# Designing a minibinder against a PTS EIIA domain

The target is a PTS EIIA type-2 domain-containing protein from a Lentisphaerota bacterium.

Target sequence: MDACRVLTERCLVRFDPAGDDLYAVIETLADAAVATGLLPQAGRDEAVQAVLKREQSGSTVMPDGIAFPHGRTGVVSQLAAVLGVFRHGHGTAEPASGSPVWLVALIFVPIDAAGNGHIHFLARLSQRLIKPDVLACLRAATREEEVLAALCA

Its site includes a stretch from Arg54 to Pro63, a strand carrying His70 and Arg72, and a helix running from His118 to Ile130. The binder is a helical protein of 90 residues.

Starting binder sequence: MDKKLVLQLTRADFKALMAALIAASEESGDEELTEEKIAKALKKMIEENREKIRRLVKKADKESRERVLSIMKDDLPPAVYEEFKRTFFN

Here is the predicted structure of the unmutated complex.
């Protein structure tokens, strides 16, 4: 699946999501996905557990404070993403290390994907998120479309 | 199970994965990454770390090896995963 198509059709953005740590923020973002219909409520706990299990097995938090929590789940038939952007304060933190996190890219990966869908999406995000002007845009953004446009451009 | 060793393998794996994706993205410039370009970059990353991976896997107990394989299966394209498994866990 094309990464820009995922960003425009299967992604939502939340600013300053609530939660005491990264794991709680992941749950908050998943609840936002349920509220908008991106993730079915009946599968929410299963999808969250797949992501948390993967994160706890080997953290996806990078030194620049961007985390890519992801998990394969049968709850979704297409890749879905929720971006948590912390515009104020210090953001959240990875519980085991205290590593700071200001951007969370939560990704639900369908089990029957061709095996490459989340890797292609991660590659697109990586390409954009190494650019200082893109990061500045994300830090200044006040609307979802600004975030998605900066990552898709 | 040696939690420290599993953490070393999985943290190094994700950091190396992201570095490989960034490198592939930079080589493609404005062009969209193909699955072939991504797989090539991931195989190169694995090869560049071959001796480090081999040493860590050799020290790992059975439970740690199974956990590492499960994570790699989730993160890597299937063909890359199968080559990784054959190379280091055979």

All structures and effects on binding described here are computed, not measured. Each variant carries substitutions in the binder and is compared with the incumbent, the best design so far.

## The rim of the interface

Problem: Pick the word for the predicted binding of the Leu33 to Glu variant: stronger or weaker?

Solution: Weaker. Leu33, in a binder loop, only grazes the target's His120 and Ala123. With Glu, the model cannot place the binder reliably. So marginal a contact explains little, though Leu33 may help support the loop.

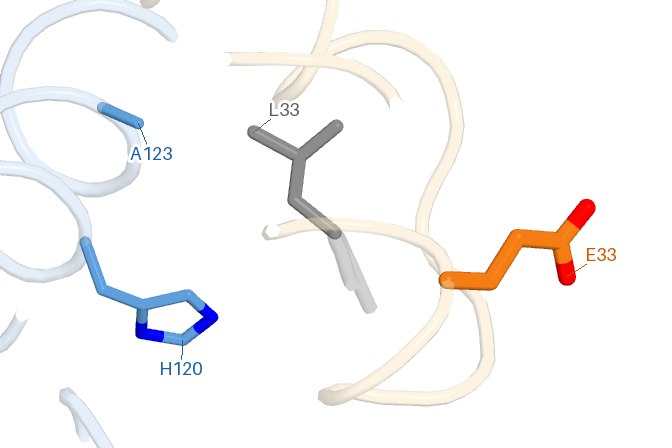
Leu33 to Glu, laid onto the earlier design's pose near the target's His120 and Ala123, with the old side chain gray, the new one orange and target residues blue. Each close-up shows one of several predicted models, with close polar atoms joined by dashes; only those that persist from model to model count as bonds in the text.

Problem: Tell me whether Pro78 to Ser affects predicted binding.

Solution: It doesn't appear to. Pro78, in the binder's fourth helix, brushes the target's Ala114, Gly115 and Asn116. Ser hydrogen bonds to the backbone of target Ala113 and Ala114, perhaps gaining little because water can make such bonds too. Elsewhere, binder Lys15 gains contact with target Met62, while binder Glu26 leaves target Ile130.

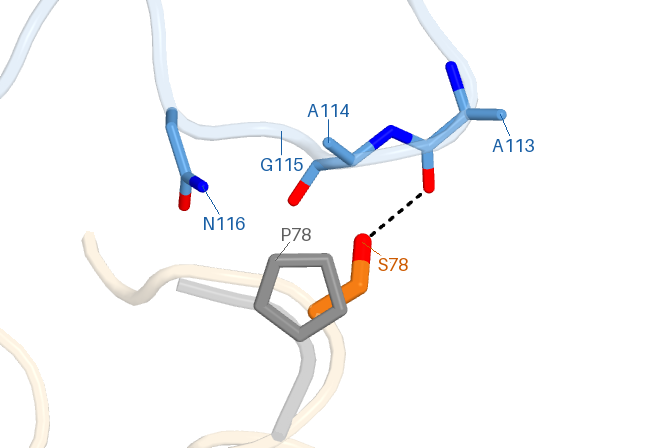
Pro78 to Ser, with target residues Ala113 to Asn116.

Problem: In the model, does Ser25 to Asp tighten or loosen the complex?

Solution: It loosens the modelled complex. Ser25, in the first helix, rests against the target's Gln127. Asp keeps that contact and adds a hydrogen bond, but binder Gly29 loses its backbone bond to Gln127, and binder Glu26 leaves target Ile130. The new bond may come at the expense of the neighbouring loop's fit.

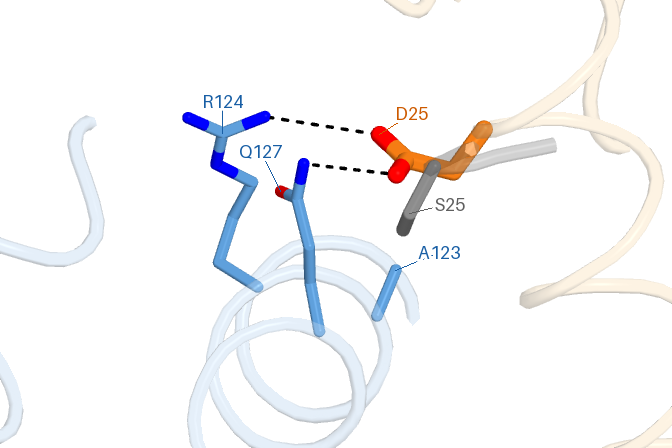
Ser25 to Asp, with the target's Ala123, Arg124 and Gln127.

## The central contacts and their surroundings

Problem: Is the effect of Asp75 to Ile on predicted affinity positive, negative or null?

Solution: Strongly negative. Asp75, in the third helix, makes a salt bridge with the target's Arg54, a hydrogen bond with its His70 and a backbone hydrogen bond with its His118. The Ile variant has no dependable pose, probably because a hydrocarbon side chain cannot satisfy Arg54 or His70.

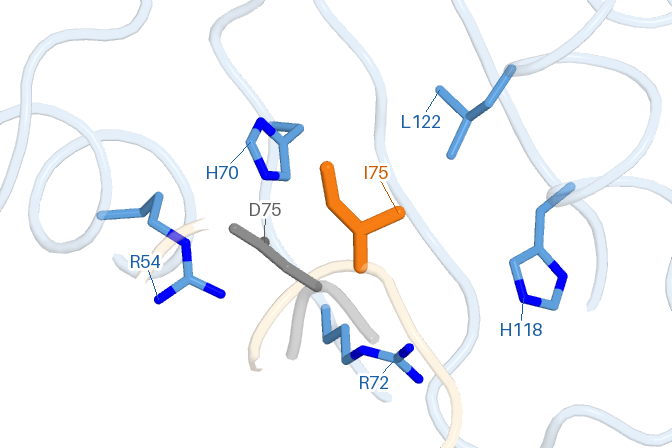
Asp75 to Ile, with target residues including Arg54, His70 and His118.

Problem: Does Met18 to Ala improve predicted binding, or is it a liability?

Solution: It is a predicted liability. Met18 reaches from the first helix to the target's hydrophobic Met62 and Phe68. With Ala, the binder's placement becomes uncertain. A lone methyl group is presumably too short to cover this patch.

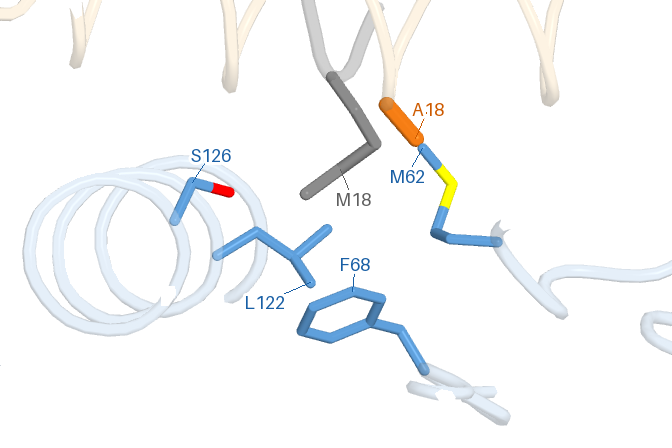
Met18 to Ala, with the target's Met62, Phe68, Leu122 and Ser126.

Problem: Could you say whether Asp75 to Glu is favourable for binding?

Solution: It is predicted to be neutral. Glu keeps the bonds to the target's Arg54 and His70 and also leans on His70. Binder residues 74 and 75 lose their backbone bonds to target His118, and Glu26 leaves target Ile130, while Met18 gains target Leu122. Retaining the carboxylate seems to matter more than its exact reach.

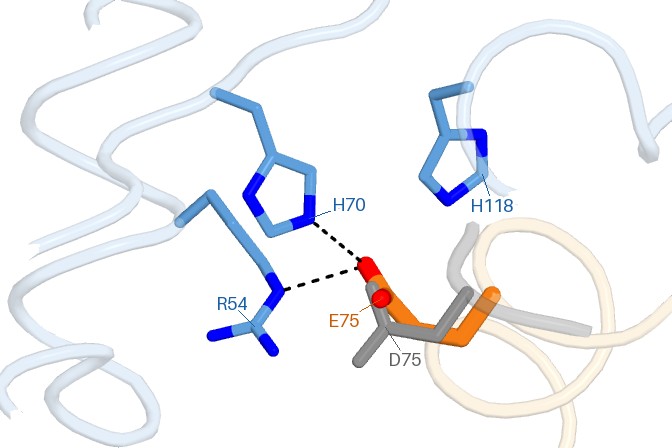
Asp75 to Glu, with the target's Arg54, His70 and His118.

Problem: With Glu35 to Asp and Arg67 to Val together, is predicted binding stronger or weaker?

Solution: Stronger, and this variant becomes the incumbent. In the second helix, Glu35 touches and hydrogen bonds to the target's Asn116, whereas the shorter Asp bonds to its His120. In the third helix, Arg67 skims target Ser57, and Val has no consistent contact. Binder Met18 also gains target Leu122. Neither substitution is tested alone, so the credit cannot be divided.

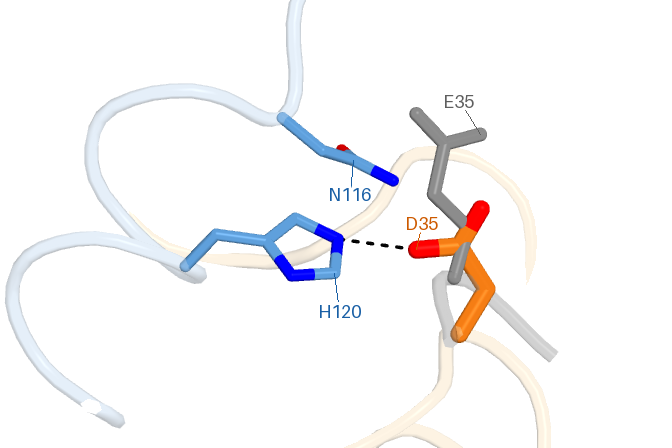
Glu35 to Asp, with the target's Asn116 and His120.

Problem: Does Met18 to Asp affect how the binder is predicted to bind?

Solution: It seems to: predicted binding weakens. The incumbent's Met18 lies against the target's Met62, Phe68 and Leu122, but Asp reaches only Met62. Together with the Ala result, this suggests a need for a long nonpolar side chain. Putting a charge on this patch probably costs something too.

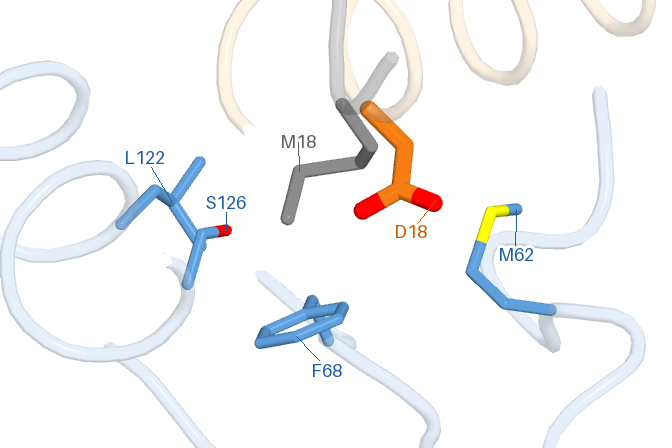
Met18 to Asp, with the target's Met62, Phe68, Leu122 and Ser126.

## The loops and the third helix

Problem: Does Asp30 to Glu tighten or loosen the modelled complex?

Solution: Neither; its predicted stability is about the same. In the incumbent, Asp30 in the loop after the first helix forms a salt bridge with the target's Lys131. Glu does likewise, and a flexible lysine can plausibly accommodate either length.

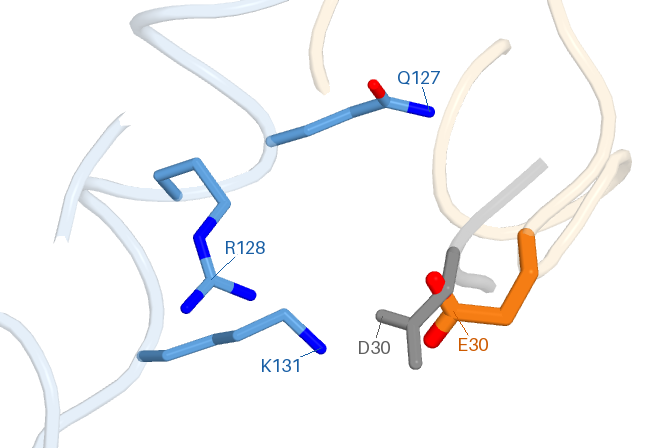
Asp30 to Glu, with the target's Gln127, Arg128 and Lys131.

Problem: Is the predicted effect of Pro78 to Leu on affinity positive, negative or null?

Solution: Essentially null. Pro78 lies at the fringe of the target's Ala114 and Asn116, and Leu makes no lasting contact. With both Ser and Leu tolerated, this position appears to contribute little.

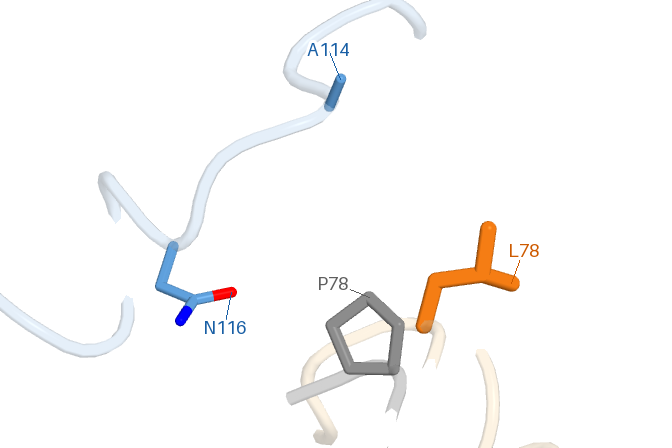
Pro78 to Leu, with the target's Ala114 and Asn116.

Problem: Is Pro77 to Asp an improvement or a liability for predicted binding?

Solution: A liability in the model. The incumbent's Pro77, in the loop after the third helix, sits against the target's Ile119, which Asp hardly reaches. Binder Asp74 also loses packing against target Arg72, although Asp35 gains some against target His120. A nonpolar ring likely suits Ile119 better than a carboxylate does.

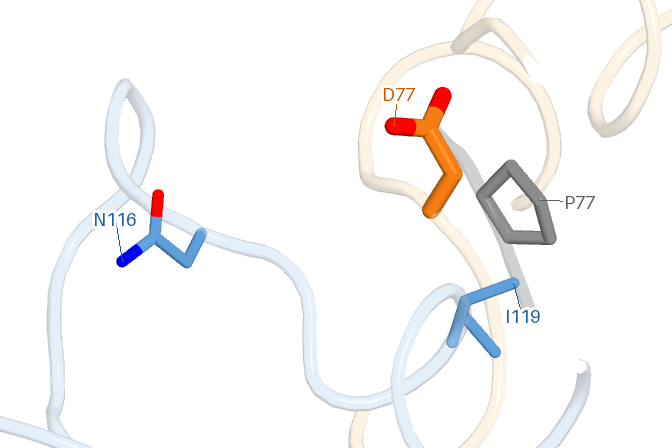
Pro77 to Asp, with the target's Asn116 and Ile119.

Problem: Would Asp75 to Pro be a favourable change for binding?

Solution: No, it is predicted to be highly unfavourable. No convincing pose emerges. Like Ile, Pro lacks the carboxylate that engages the target's Arg54 and His70, and it may also distort the binder's third helix.

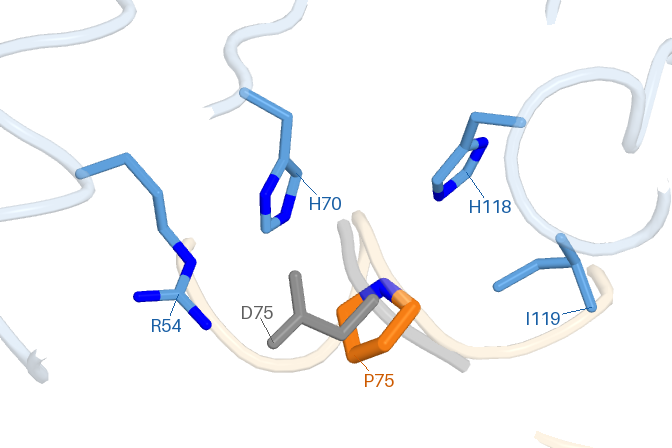
Asp75 to Pro, with the target's Arg54, His70, His118 and Ile119.

## The first helix and the contacts around it

Problem: Choose the word for the predicted binding of the Arg11 to Tyr variant: stronger or weaker?

Solution: Stronger, making it the new incumbent. Arg11, in the first helix, has only glancing contact with the target's Ser59, Glu94 and Ser97. Tyr settles against Ser59. Its flat, rigid ring may cover this target loop more effectively than a mobile arginine does.

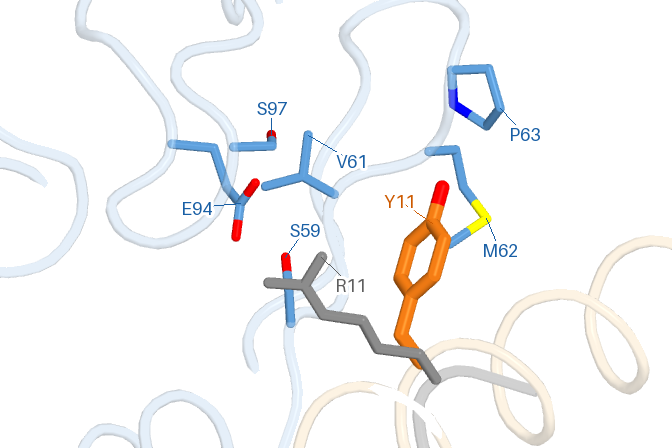
Arg11 to Tyr, with target residues including Ser59, Met62, Glu94 and Ser97.

Problem: Tell me whether Pro77 to Arg alters predicted binding.

Solution: It seems to: predicted binding weakens sharply. Pro77 nestles against the target's Ile119, while the Arg variant cannot be positioned with confidence. Both charges fare poorly here, suggesting that proline's compact nonpolar ring, or its hold on the loop's shape, is what counts.

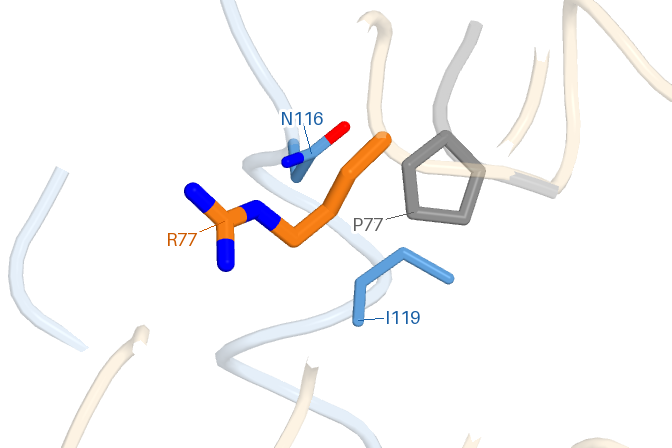
Pro77 to Arg, with the target's Asn116 and Ile119.

Problem: In the model, does Glu31 to Arg tighten or loosen the complex?

Solution: It loosens the modelled complex. This loop residue hydrogen bonds through its backbone to the target's Gln127, with either side chain. Farther away, binder Leu7 loses contact with target Ser57. The local contacts do not explain the decline, although reversing the charge could be unwelcome on the side facing the target's Lys131.

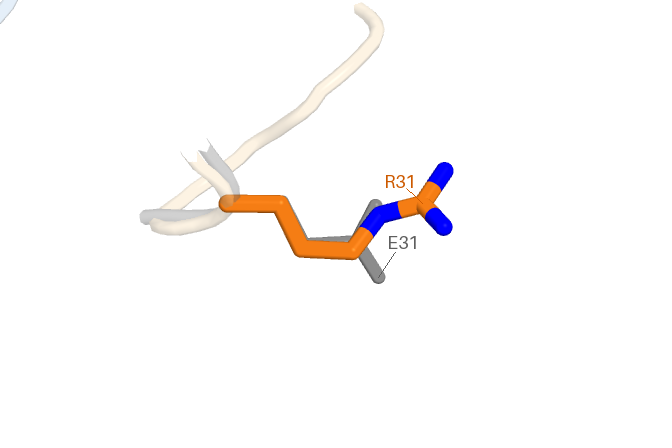
Glu31 to Arg, with no target residue close enough to be drawn.

Problem: Is the effect of Leu7 to Arg on predicted affinity positive, negative or null?

Solution: Strongly positive, and this variant takes over as the incumbent. Leu7, early in the first helix, contacts the target's Ser57. Arg extends along both Ser57 and Gly58, and binder Lys15 gains target Met62. No salt bridge appears, so greater reach along a polar edge is a plausible reason, though these modest changes hardly explain so large a gain.

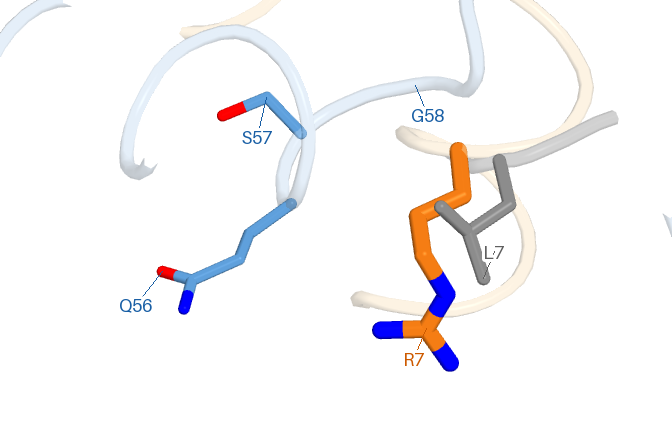
Leu7 to Arg, with the target's Gln56, Ser57 and Gly58.

Problem: Does Asp75 to Phe improve predicted binding, or is it a liability?

Solution: It is a severe predicted liability. Phe presses against the target's His70, Ile107 and Leu122 and keeps the backbone bond to His118, but gives up the salt bridge to Arg54 and the hydrogen bond to His70. Binder Lys15, Leu17 and Ile71 also lose their respective contacts with target Met62, Ile119 and Ser57. Added packing apparently cannot replace the carboxylate.

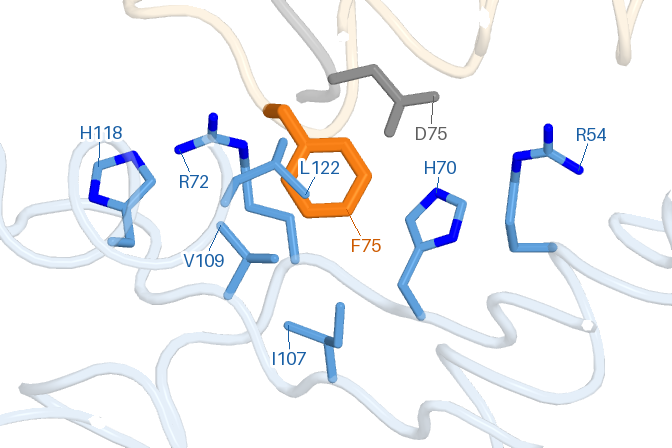
Asp75 to Phe, with target residues including Arg54, His70, Ile107, His118 and Leu122.

## The whole interface

The best design carries Leu7 to Arg, Arg11 to Tyr, Glu35 to Asp and Arg67 to Val. It is predicted to bind far better than the starting design, with a confidently modelled interface.

Final binder sequence: MDKKLVRQLTYADFKALMAALIAASEESGDEELTDEKIAKALKKMIEENREKIRRLVKKADKESREVVLSIMKDDLPPAVYEEFKRTFFN

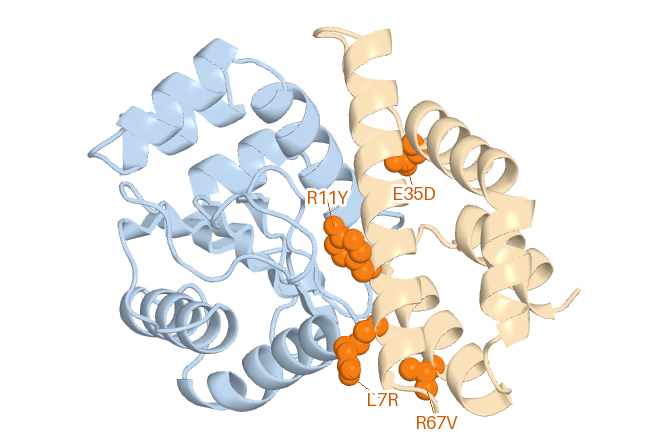
The final complex, with the target pale blue, the binder pale orange and the side chains that differ from the start as orange spheres.

The predictions favour an acid at binder position 75, either Asp or Glu, facing the target's Arg54 and His70. They also favour a long nonpolar side chain, Met18, against the target's Met62, Phe68 and Leu122, and Pro77 against its Ile119. Binder Phe14, Leu17, Leu21, Ile22 and Ile38 supply further hydrophobic packing, although they are never varied.

Along the target's Ser57 to Met62 stretch, the predictions favour the reach of binder Arg7 and the ring of Tyr11. Binder Asp35, bonded to target His120, is supported only in combination with Val67. Either acid serves at binder position 30 opposite target Lys131, and position 78 tolerates both Ser and Leu.

The changes to avoid in the binder, by these predictions, are removing the acid at 75, shortening Met18, putting a charge at 77, and introducing Asp25, Arg31 or Glu33 around the first loop. An extra hydrogen bond or packing contact is no guarantee of a predicted gain, especially when it displaces an existing interaction.